# Nanobody mutations against a YubB ferredoxin-like domain-containing protein

Target: MGYRSEVGFACDPIVKEIIKTVSEWNKDLRQLINDGDDLTHDKEQGRWRWDWVKWYEGYPEIDTMERIMQFVENAEMQGLSYDSFGFIRIGEDYGDIEQKGAPFEFDLYVNRSVEI

Starting nanobody (both chains numbered sequentially): QVQLQESGGGLVQAGGSLRLSCAASERTLSIKTVGWFRQGPGKEREFAAAINTASRRTYYADSVKGRFTISRDNDKNTVYLQMNSLKPDDTAVYYCAASRTREQPLRRSPSGYVYWGQGTQVTVSS

Structure prediction before any mutation:
Amino acid sequence: MGYRSEVGFACDPIVKEIIKTVSEWNKDLRQLINDGDDLTHDKEQGRWRWDWVKWYEGYPEIDTMERIMQFVENAEMQGLSYDSFGFIRIGEDYGDIEQKGAPFEFDLYVNRSVEI
Amino acid sequence: QVQLQESGGGLVQAGGSLRLSCAASERTLSIKTVGWFRQGPGKEREFAAAINTASRRTYYADSVKGRFTISRDNDKNTVYLQMNSLKPDDTAVYYCAASRTREQPLRRSPSGYVYWGQGTQVTVSS
Repeated sequence: MGYRSEVGFACDPIVKEIIKTVSEWNKDLRQLINDGDDLTHDKEQGRWRWDWVKWYEGYPEIDTMERIMQFVENAEMQGLSYDSFGFIRIGEDYGDIEQKGAPFEFDLYVNRSVEI
Repeated sequence: QVQLQESGGGLVQAGGSLRLSCAASERTLSIKTVGWFRQGPGKEREFAAAINTASRRTYYADSVKGRFTISRDNDKNTVYLQMNSLKPDDTAVYYCAASRTREQPLRRSPSGYVYWGQGTQVTVSS
């Protein structure tokens, strides 16, 4: 039992290559990626969804993914910036929503509606 | 170094159609927007259309909206501009350009683009 999140992640090809490369050497990240639903429509991009995942700081696979996102956001290299990926996490608690990068640029957004 | 090559330009009668292609010499991992600009006789280079490489969301100048369609081939390093209902005022050299940003002001400005093709002439006769 434990607190669960829904997570969506999408990225440009250069970030996908970073993730693939790190996954070759990091079994924890590799397992996280393999456990995700690959929703890629364009083979060059990355697009994954995790339903009901423990997205906890301190977990090696989560810390590694978070470090990749932080690296990309802070890079001073061509083609690597905050708009090279999109990340959204929605926790079980109402209002527990975390966003990183530029999710809208990847058609990644929180969808809410009013039922009447 | 990325080189962009336009093709598909030519002479067409008013009301006609042309499809321009923009091929990149190599796949670049850093391109975030591909756009088309045009420069008519005695005019400044102006924005025509752009496509976001992540979402394929498209953007158009008001002067071409509804007549031009920009698209991207998933399996090829190629972007297209389908130009329908052409008018004499569409006569211009058309340039393909690529950008490392998705920010709205830079998307419509030539200064936001780092790679440029040599241009292809489109001439629309009355």

All structures and binding changes here were predicted by a computational model, not observed.

## Round 1: S to N at position 55, R to Y at position 102, E to S at position 103

The binder's S55 (CDR2) rested against target D107. In CDR3, R102 formed a salt bridge with target D12, hydrogen-bonded to the D83 backbone and touched E105, while E103 grazed Y82. According to the model, these mutations likely diminished binding greatly, and they were discarded. No reliable pose emerged. Losing a positive charge among acidic residues was a plausible cause, though untested alone.

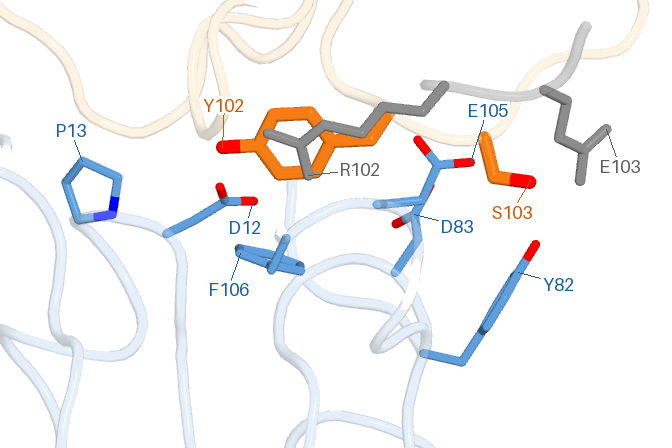
R to Y at position 102 and E to S at position 103, overlaid on the earlier pose near target D12, Y82 and D83, with old side chains gray, new ones orange and target residues blue. Throughout, dashed lines are the polar contacts of just the one model drawn; the text goes by what most predictions agree on, which may be fewer bonds.

## Round 2: R to W at position 27, T to S at position 53, R to K at position 100

The binder's R27 (CDR1) made a salt bridge with target E44, the T53 backbone (CDR2) hydrogen-bonded to Q45, and R100 (CDR3) touched and hydrogen-bonded to Q78. Binding dropped sharply, per the model, and the mutations were rejected. The variant could not be placed with confidence. Tryptophan could not replace the charge pair, but any of the mutations might have contributed.

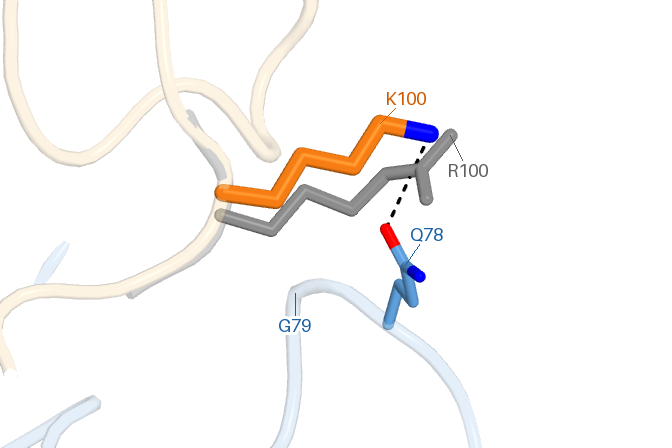
R to K at position 100, with target Q78 and G79.

## Round 3: R to S at position 27

The binder's R27 lay against E44, in a target loop, and paired with its charge. With serine there, the binder's predicted hold loosened, so arginine stayed. The pose was uncertain, but a short, neutral side chain presumably could not sustain the E44 interaction.

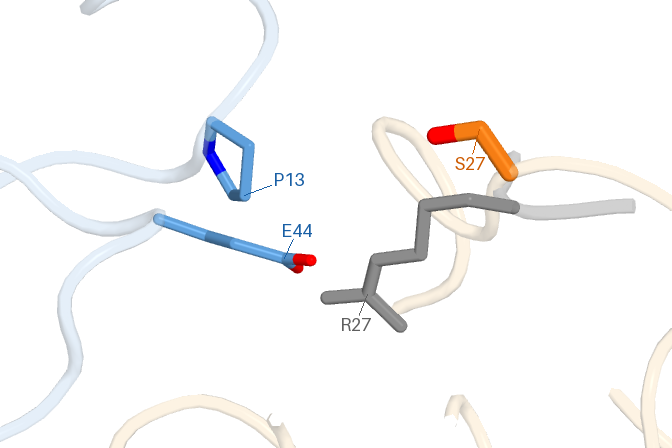
R to S at position 27, with target P13 and E44.

## Round 4: K to D at position 32, T to K at position 101

The binder's K32 (CDR1) touched target G79, hydrogen-bonded to S81 and S84, and formed a salt bridge with D83, which T101 (CDR3) only brushed. Upon these mutations, the complex was predicted to form far less readily, and neither was kept. There was no dependable pose. Aspartate facing D83 could have turned attraction into repulsion, although the added lysine's effect was not separated.

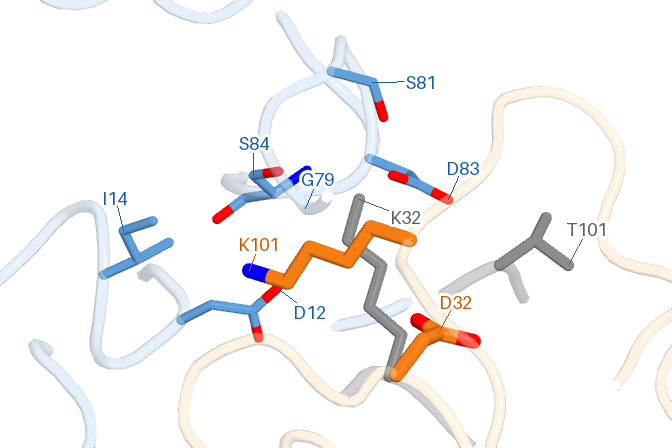
K to D at position 32 and T to K at position 101, overlaid on the earlier pose near target S81, D83 and S84.

## Round 5: R to N at position 27

This mutation put a neutral amide in place of the binder arginine that paired with target E44. When it was introduced, the modelled complex was weaker, and the starting design remained the best so far. The binding arrangement was unresolved. Together with the serine result, this suggested that polarity could not substitute for arginine's charge and reach.

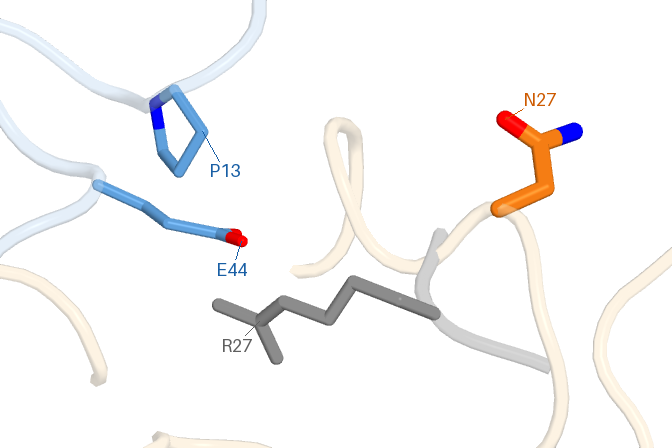
R to N at position 27, with target P13 and E44.

## Round 6: S to F at position 30, P to A at position 105

The binder's S30 (CDR1) skimmed target Q78 and G79, and its P105 (CDR3) had no lasting contact. The variant was a better predicted binder than the best design so far, and both mutations were carried forward.

F30 settled against target I14 and G79, while A105 stayed off the interface. Backbone-to-backbone hydrogen bonds appeared from binder L29 to target I14, S55 to E105, and R100 to G79. The ring may have covered a hydrophobic patch that serine left open, though removing proline could also have helped.

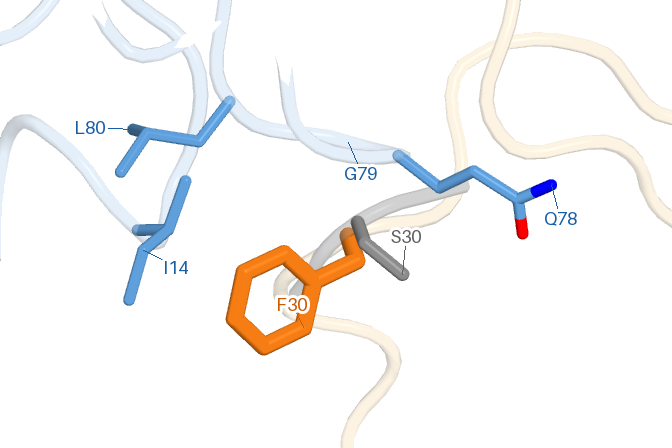
S to F at position 30, with target I14, Q78, G79 and L80.

## Round 7: F to D at position 30, A to I at position 54

The binder's F30 sat against target I14 and G79, and A54 (CDR2) against F106. From what the model said, the pair likely reduced binding severely, and it was set aside. No trustworthy pose was found. Aspartate probably suited the nonpolar patch poorly, and isoleucine may have crowded F106.

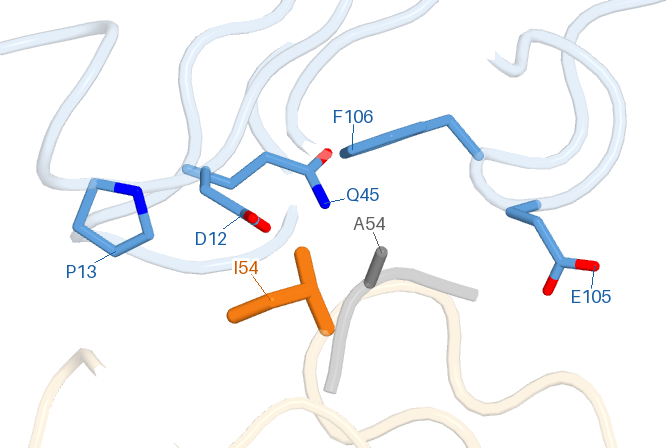
A to I at position 54, with target Q45, E105 and F106.

## Round 8: R to L at position 100

The binder's R100 leaned on target Q78 and shared a backbone hydrogen bond with G79. With leucine, binding rose, per the model, and this became the best design so far.

L100 kept the Q78 contact without the G79 bond. Binder K32 gained a hydrogen bond to the G79 backbone, and the R102 backbone gained one to D83, while binder S55 and R57 lost their backbone bond and salt bridge, respectively, with target E105. Position 100 apparently needed no charge, and leucine may have covered Q78 with less cost in shedding water.

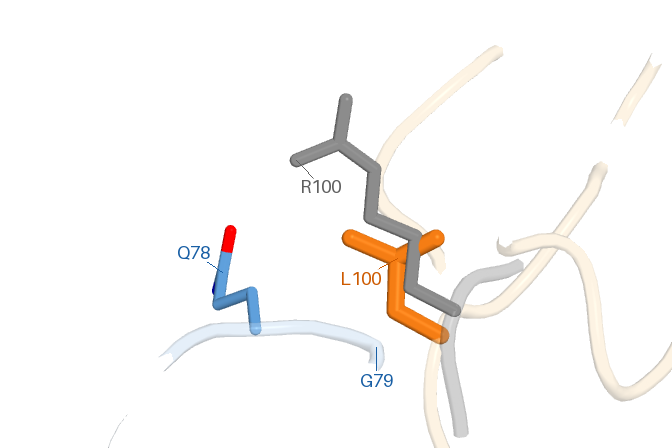
R to L at position 100, with target Q78 and G79.

## Round 9: F to M at position 30

The binder's F30 spanned target I14 and G79. With methionine, the computed hold on the target slackened, so phenylalanine was retained. M30 reached the same residues, but binder K32 lost its bond to the G79 backbone. A flexible chain perhaps filled the site less well than a rigid ring.

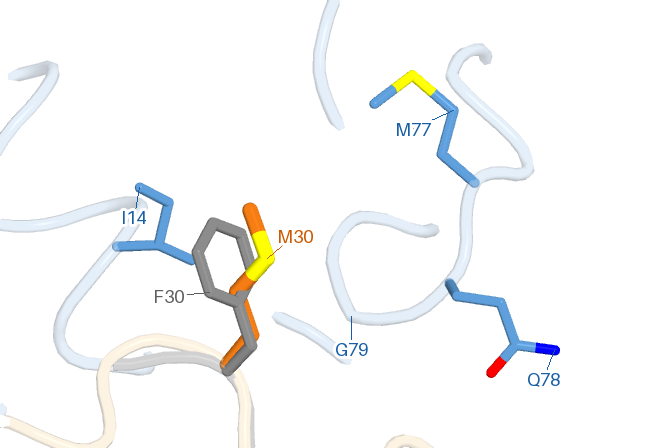
F to M at position 30, with target I14, M77, Q78 and G79.

## Round 10: T to S at position 28, T to V at position 33, E to S at position 103

In the binder's CDR1, T28 grazed target P13 and T33 had no persistent partner; E103 lightly touched target Y82. Upon these mutations, the modelled complex formed more readily, and all were carried forward.

S28 and V33 made no stable contacts, and S103 only brushed target D83. Binder R27 gained close contact with target E44, L29 with E17, and S55 with F106, while K32 lost its G79 backbone bond. Removing a negative charge near an acidic surface may have helped, but the contacts did not single out a cause.

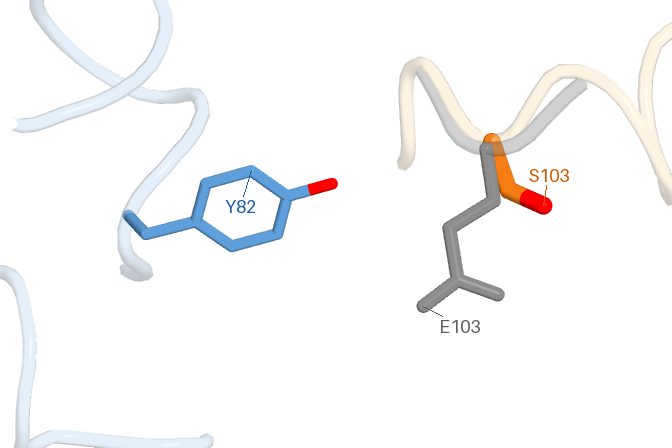
E to S at position 103, with target Y82.

## Round 11: L to F at position 29, N to L at position 52, R to S at position 102

The binder's L29 (CDR1) nestled against the target's helical P13, I14 and E17. N52 (CDR2) hydrogen-bonded to the side chain and backbone of target E105, and R102 engaged D12, D83 and E105. When these mutations were introduced, the predicted complex was much weaker, and they were dropped. No credible pose remained. Leucine could not make asparagine's side-chain hydrogen bonds, nor serine a salt bridge, so several losses may have combined.

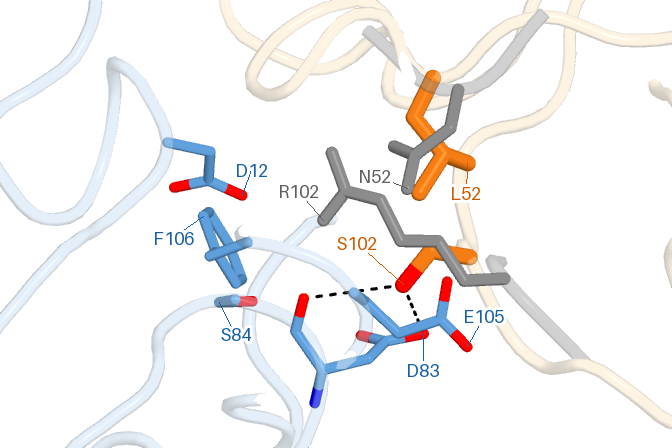
R to S at position 102 and N to L at position 52, with target D12, D83 and E105.

## Round 12: L to V at position 29, S to Y at position 55

Besides touching target P13, I14 and E17, the binder's L29 shared a backbone hydrogen bond with I14. S55 adjoined target F106 and D107. The variant was a far worse predicted binder than the best design so far and was not adopted.

V29 kept only the P13 and I14 contacts, and Y55 moved to target H41. Binder F30 lost I14 and framework R72 lost its salt bridge to target D42, although binder R107 gained one to target E105. The shorter valine and bulkier tyrosine may together have shifted the binder's seating.

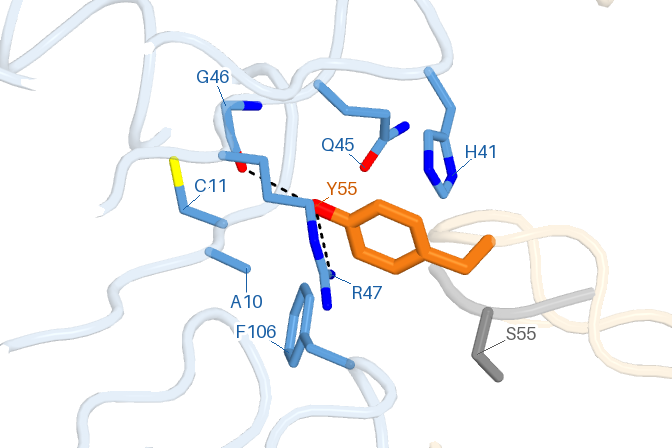
S to Y at position 55, with target H41, Q45 and F106.

## Round 13: F to G at position 30, S to P at position 55

The binder's F30 covered target I14 and G79, while S55 met F106 and D107. The model indicated that these mutations likely cut binding heavily, and neither was retained. It gave no convincing pose. Glycine removed the ring altogether, and proline may have distorted CDR2.

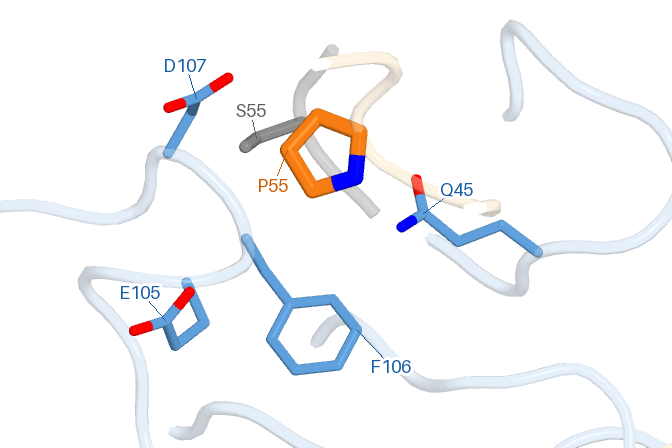
S to P at position 55, with target E105, F106 and D107.

## Round 14: T to S at position 53, S to I at position 55, R to N at position 102

The binder's T53 bonded through its backbone to target Q45, S55 touched F106 and D107, and R102 paired with D12 and bonded to D83. Binding fell steeply, per the model, leaving the best design so far unchanged. The variant's placement was uncertain. Losing the D12 salt bridge again offered an explanation, but isoleucine's bulk could also have mattered.

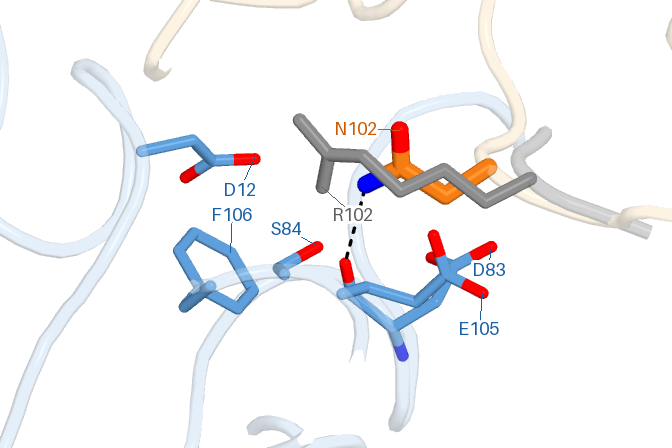
R to N at position 102, with target D12, D83 and E105.

## Round 15: F to S at position 30, V to M at position 34, S to N at position 55

The binder's F30 contacted target I14 and G79, V34 (CDR1) had no regular partner, and S55 lay beside F106 and D107. With these mutations, the predicted grip loosened, and they were discarded.

S30 reached only G79, and M34 made no lasting contact. N55 touched target E105 and hydrogen-bonded to its backbone, but binder N52 and R57 lost their bonds to the backbones of target E105 and F104. The new bond may simply have displaced existing ones while I14 lost cover.

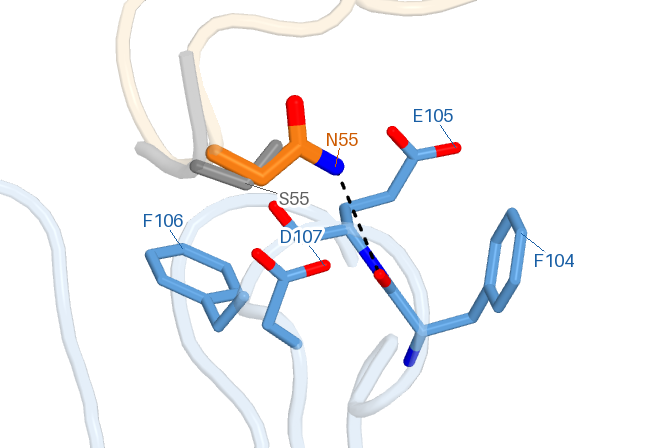
S to N at position 55, with target F104, E105, F106 and D107.

## Round 16: L to T at position 100

The binder's L100 rested on target Q78. Upon mutation to threonine, the complex was expected to form less readily, so leucine stayed. T100 touched both Q78 and G79, but binder S55 lost contact with target F106 and D107. The shorter, more polar residue may have seated the binder differently, at CDR2's expense.

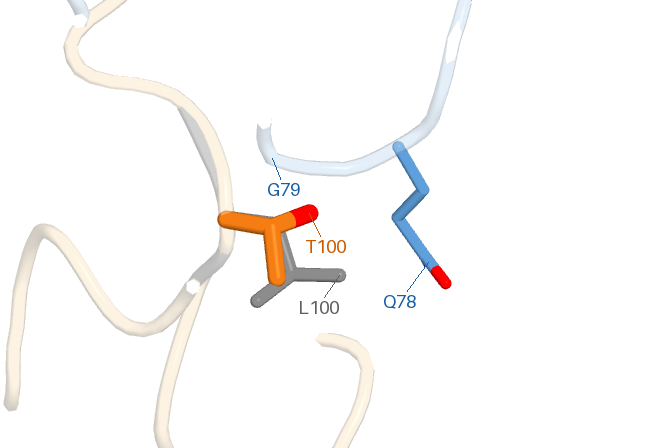
L to T at position 100, with target Q78 and G79.

## Round 17: F to S at position 30

This mutation restored the original serine where the binder's F30 met target I14 and G79. When it was introduced alone, the computed complex was weaker, and it was rejected. S30 kept G79 but not I14, and binder L29 lost target E17. This supported the inference that the ring itself helped hold CDR1 against the target helix.

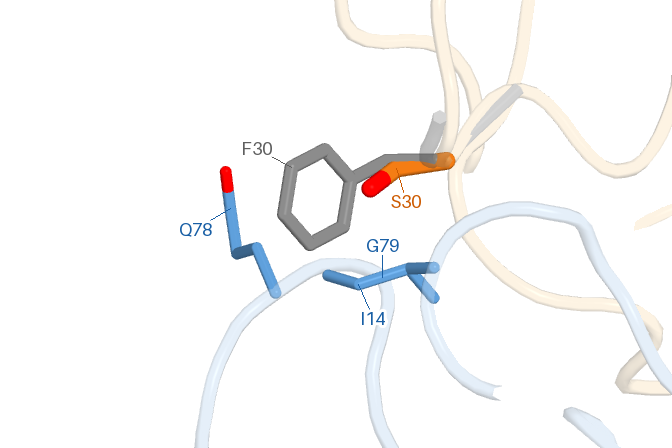
F to S at position 30, with target I14, Q78 and G79.

## The final design

The best design overall came from round 10 and carried S28, F30, V33, L100, S103 and A105. Its predicted binding was far better than the starting nanobody's, and its interface was modelled with confidence.

Final sequence: QVQLQESGGGLVQAGGSLRLSCAASERSLFIKVVGWFRQGPGKEREFAAAINTASRRTYYADSVKGRFTISRDNDKNTVYLQMNSLKPDDTAVYYCAASLTRSQALRRSPSGYVYWGQGTQVTVSS

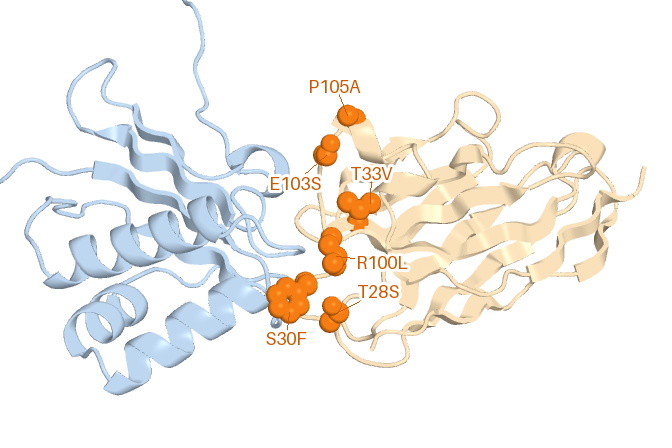
The whole final complex, with the target pale blue, the binder pale orange and side chains differing from the start as orange spheres.

## What the predictions favored

The predictions favored positive binder residues facing the target's acidic ones: R27 with E44, K32 with D83, R57 with D107, R72 with D42, and R102 with D12. Only R27 was tested alone; K32 and R102 changed only alongside other residues, and R57 and R72 were never varied.

They also favored well-fitted hydrophobic side chains: binder L29 against target P13, I14 and E17, F30 against I14 and G79, and L100 against Q78. Single mutations ranked phenylalanine above methionine and serine at position 30, and leucine above arginine and threonine at position 100.

In CDR2, the preferred design kept N52 hydrogen-bonded to target E105, the T53 backbone bonded to Q45, and small residues at positions 54 and 55 beside F106. On the model's evidence, the changes to avoid were removing the arginine at position 27 or the ring at position 30 and, less certainly because the mutations came in groups, breaking other salt bridges, adding acidic residues to CDR1, or putting bulk or proline at position 55.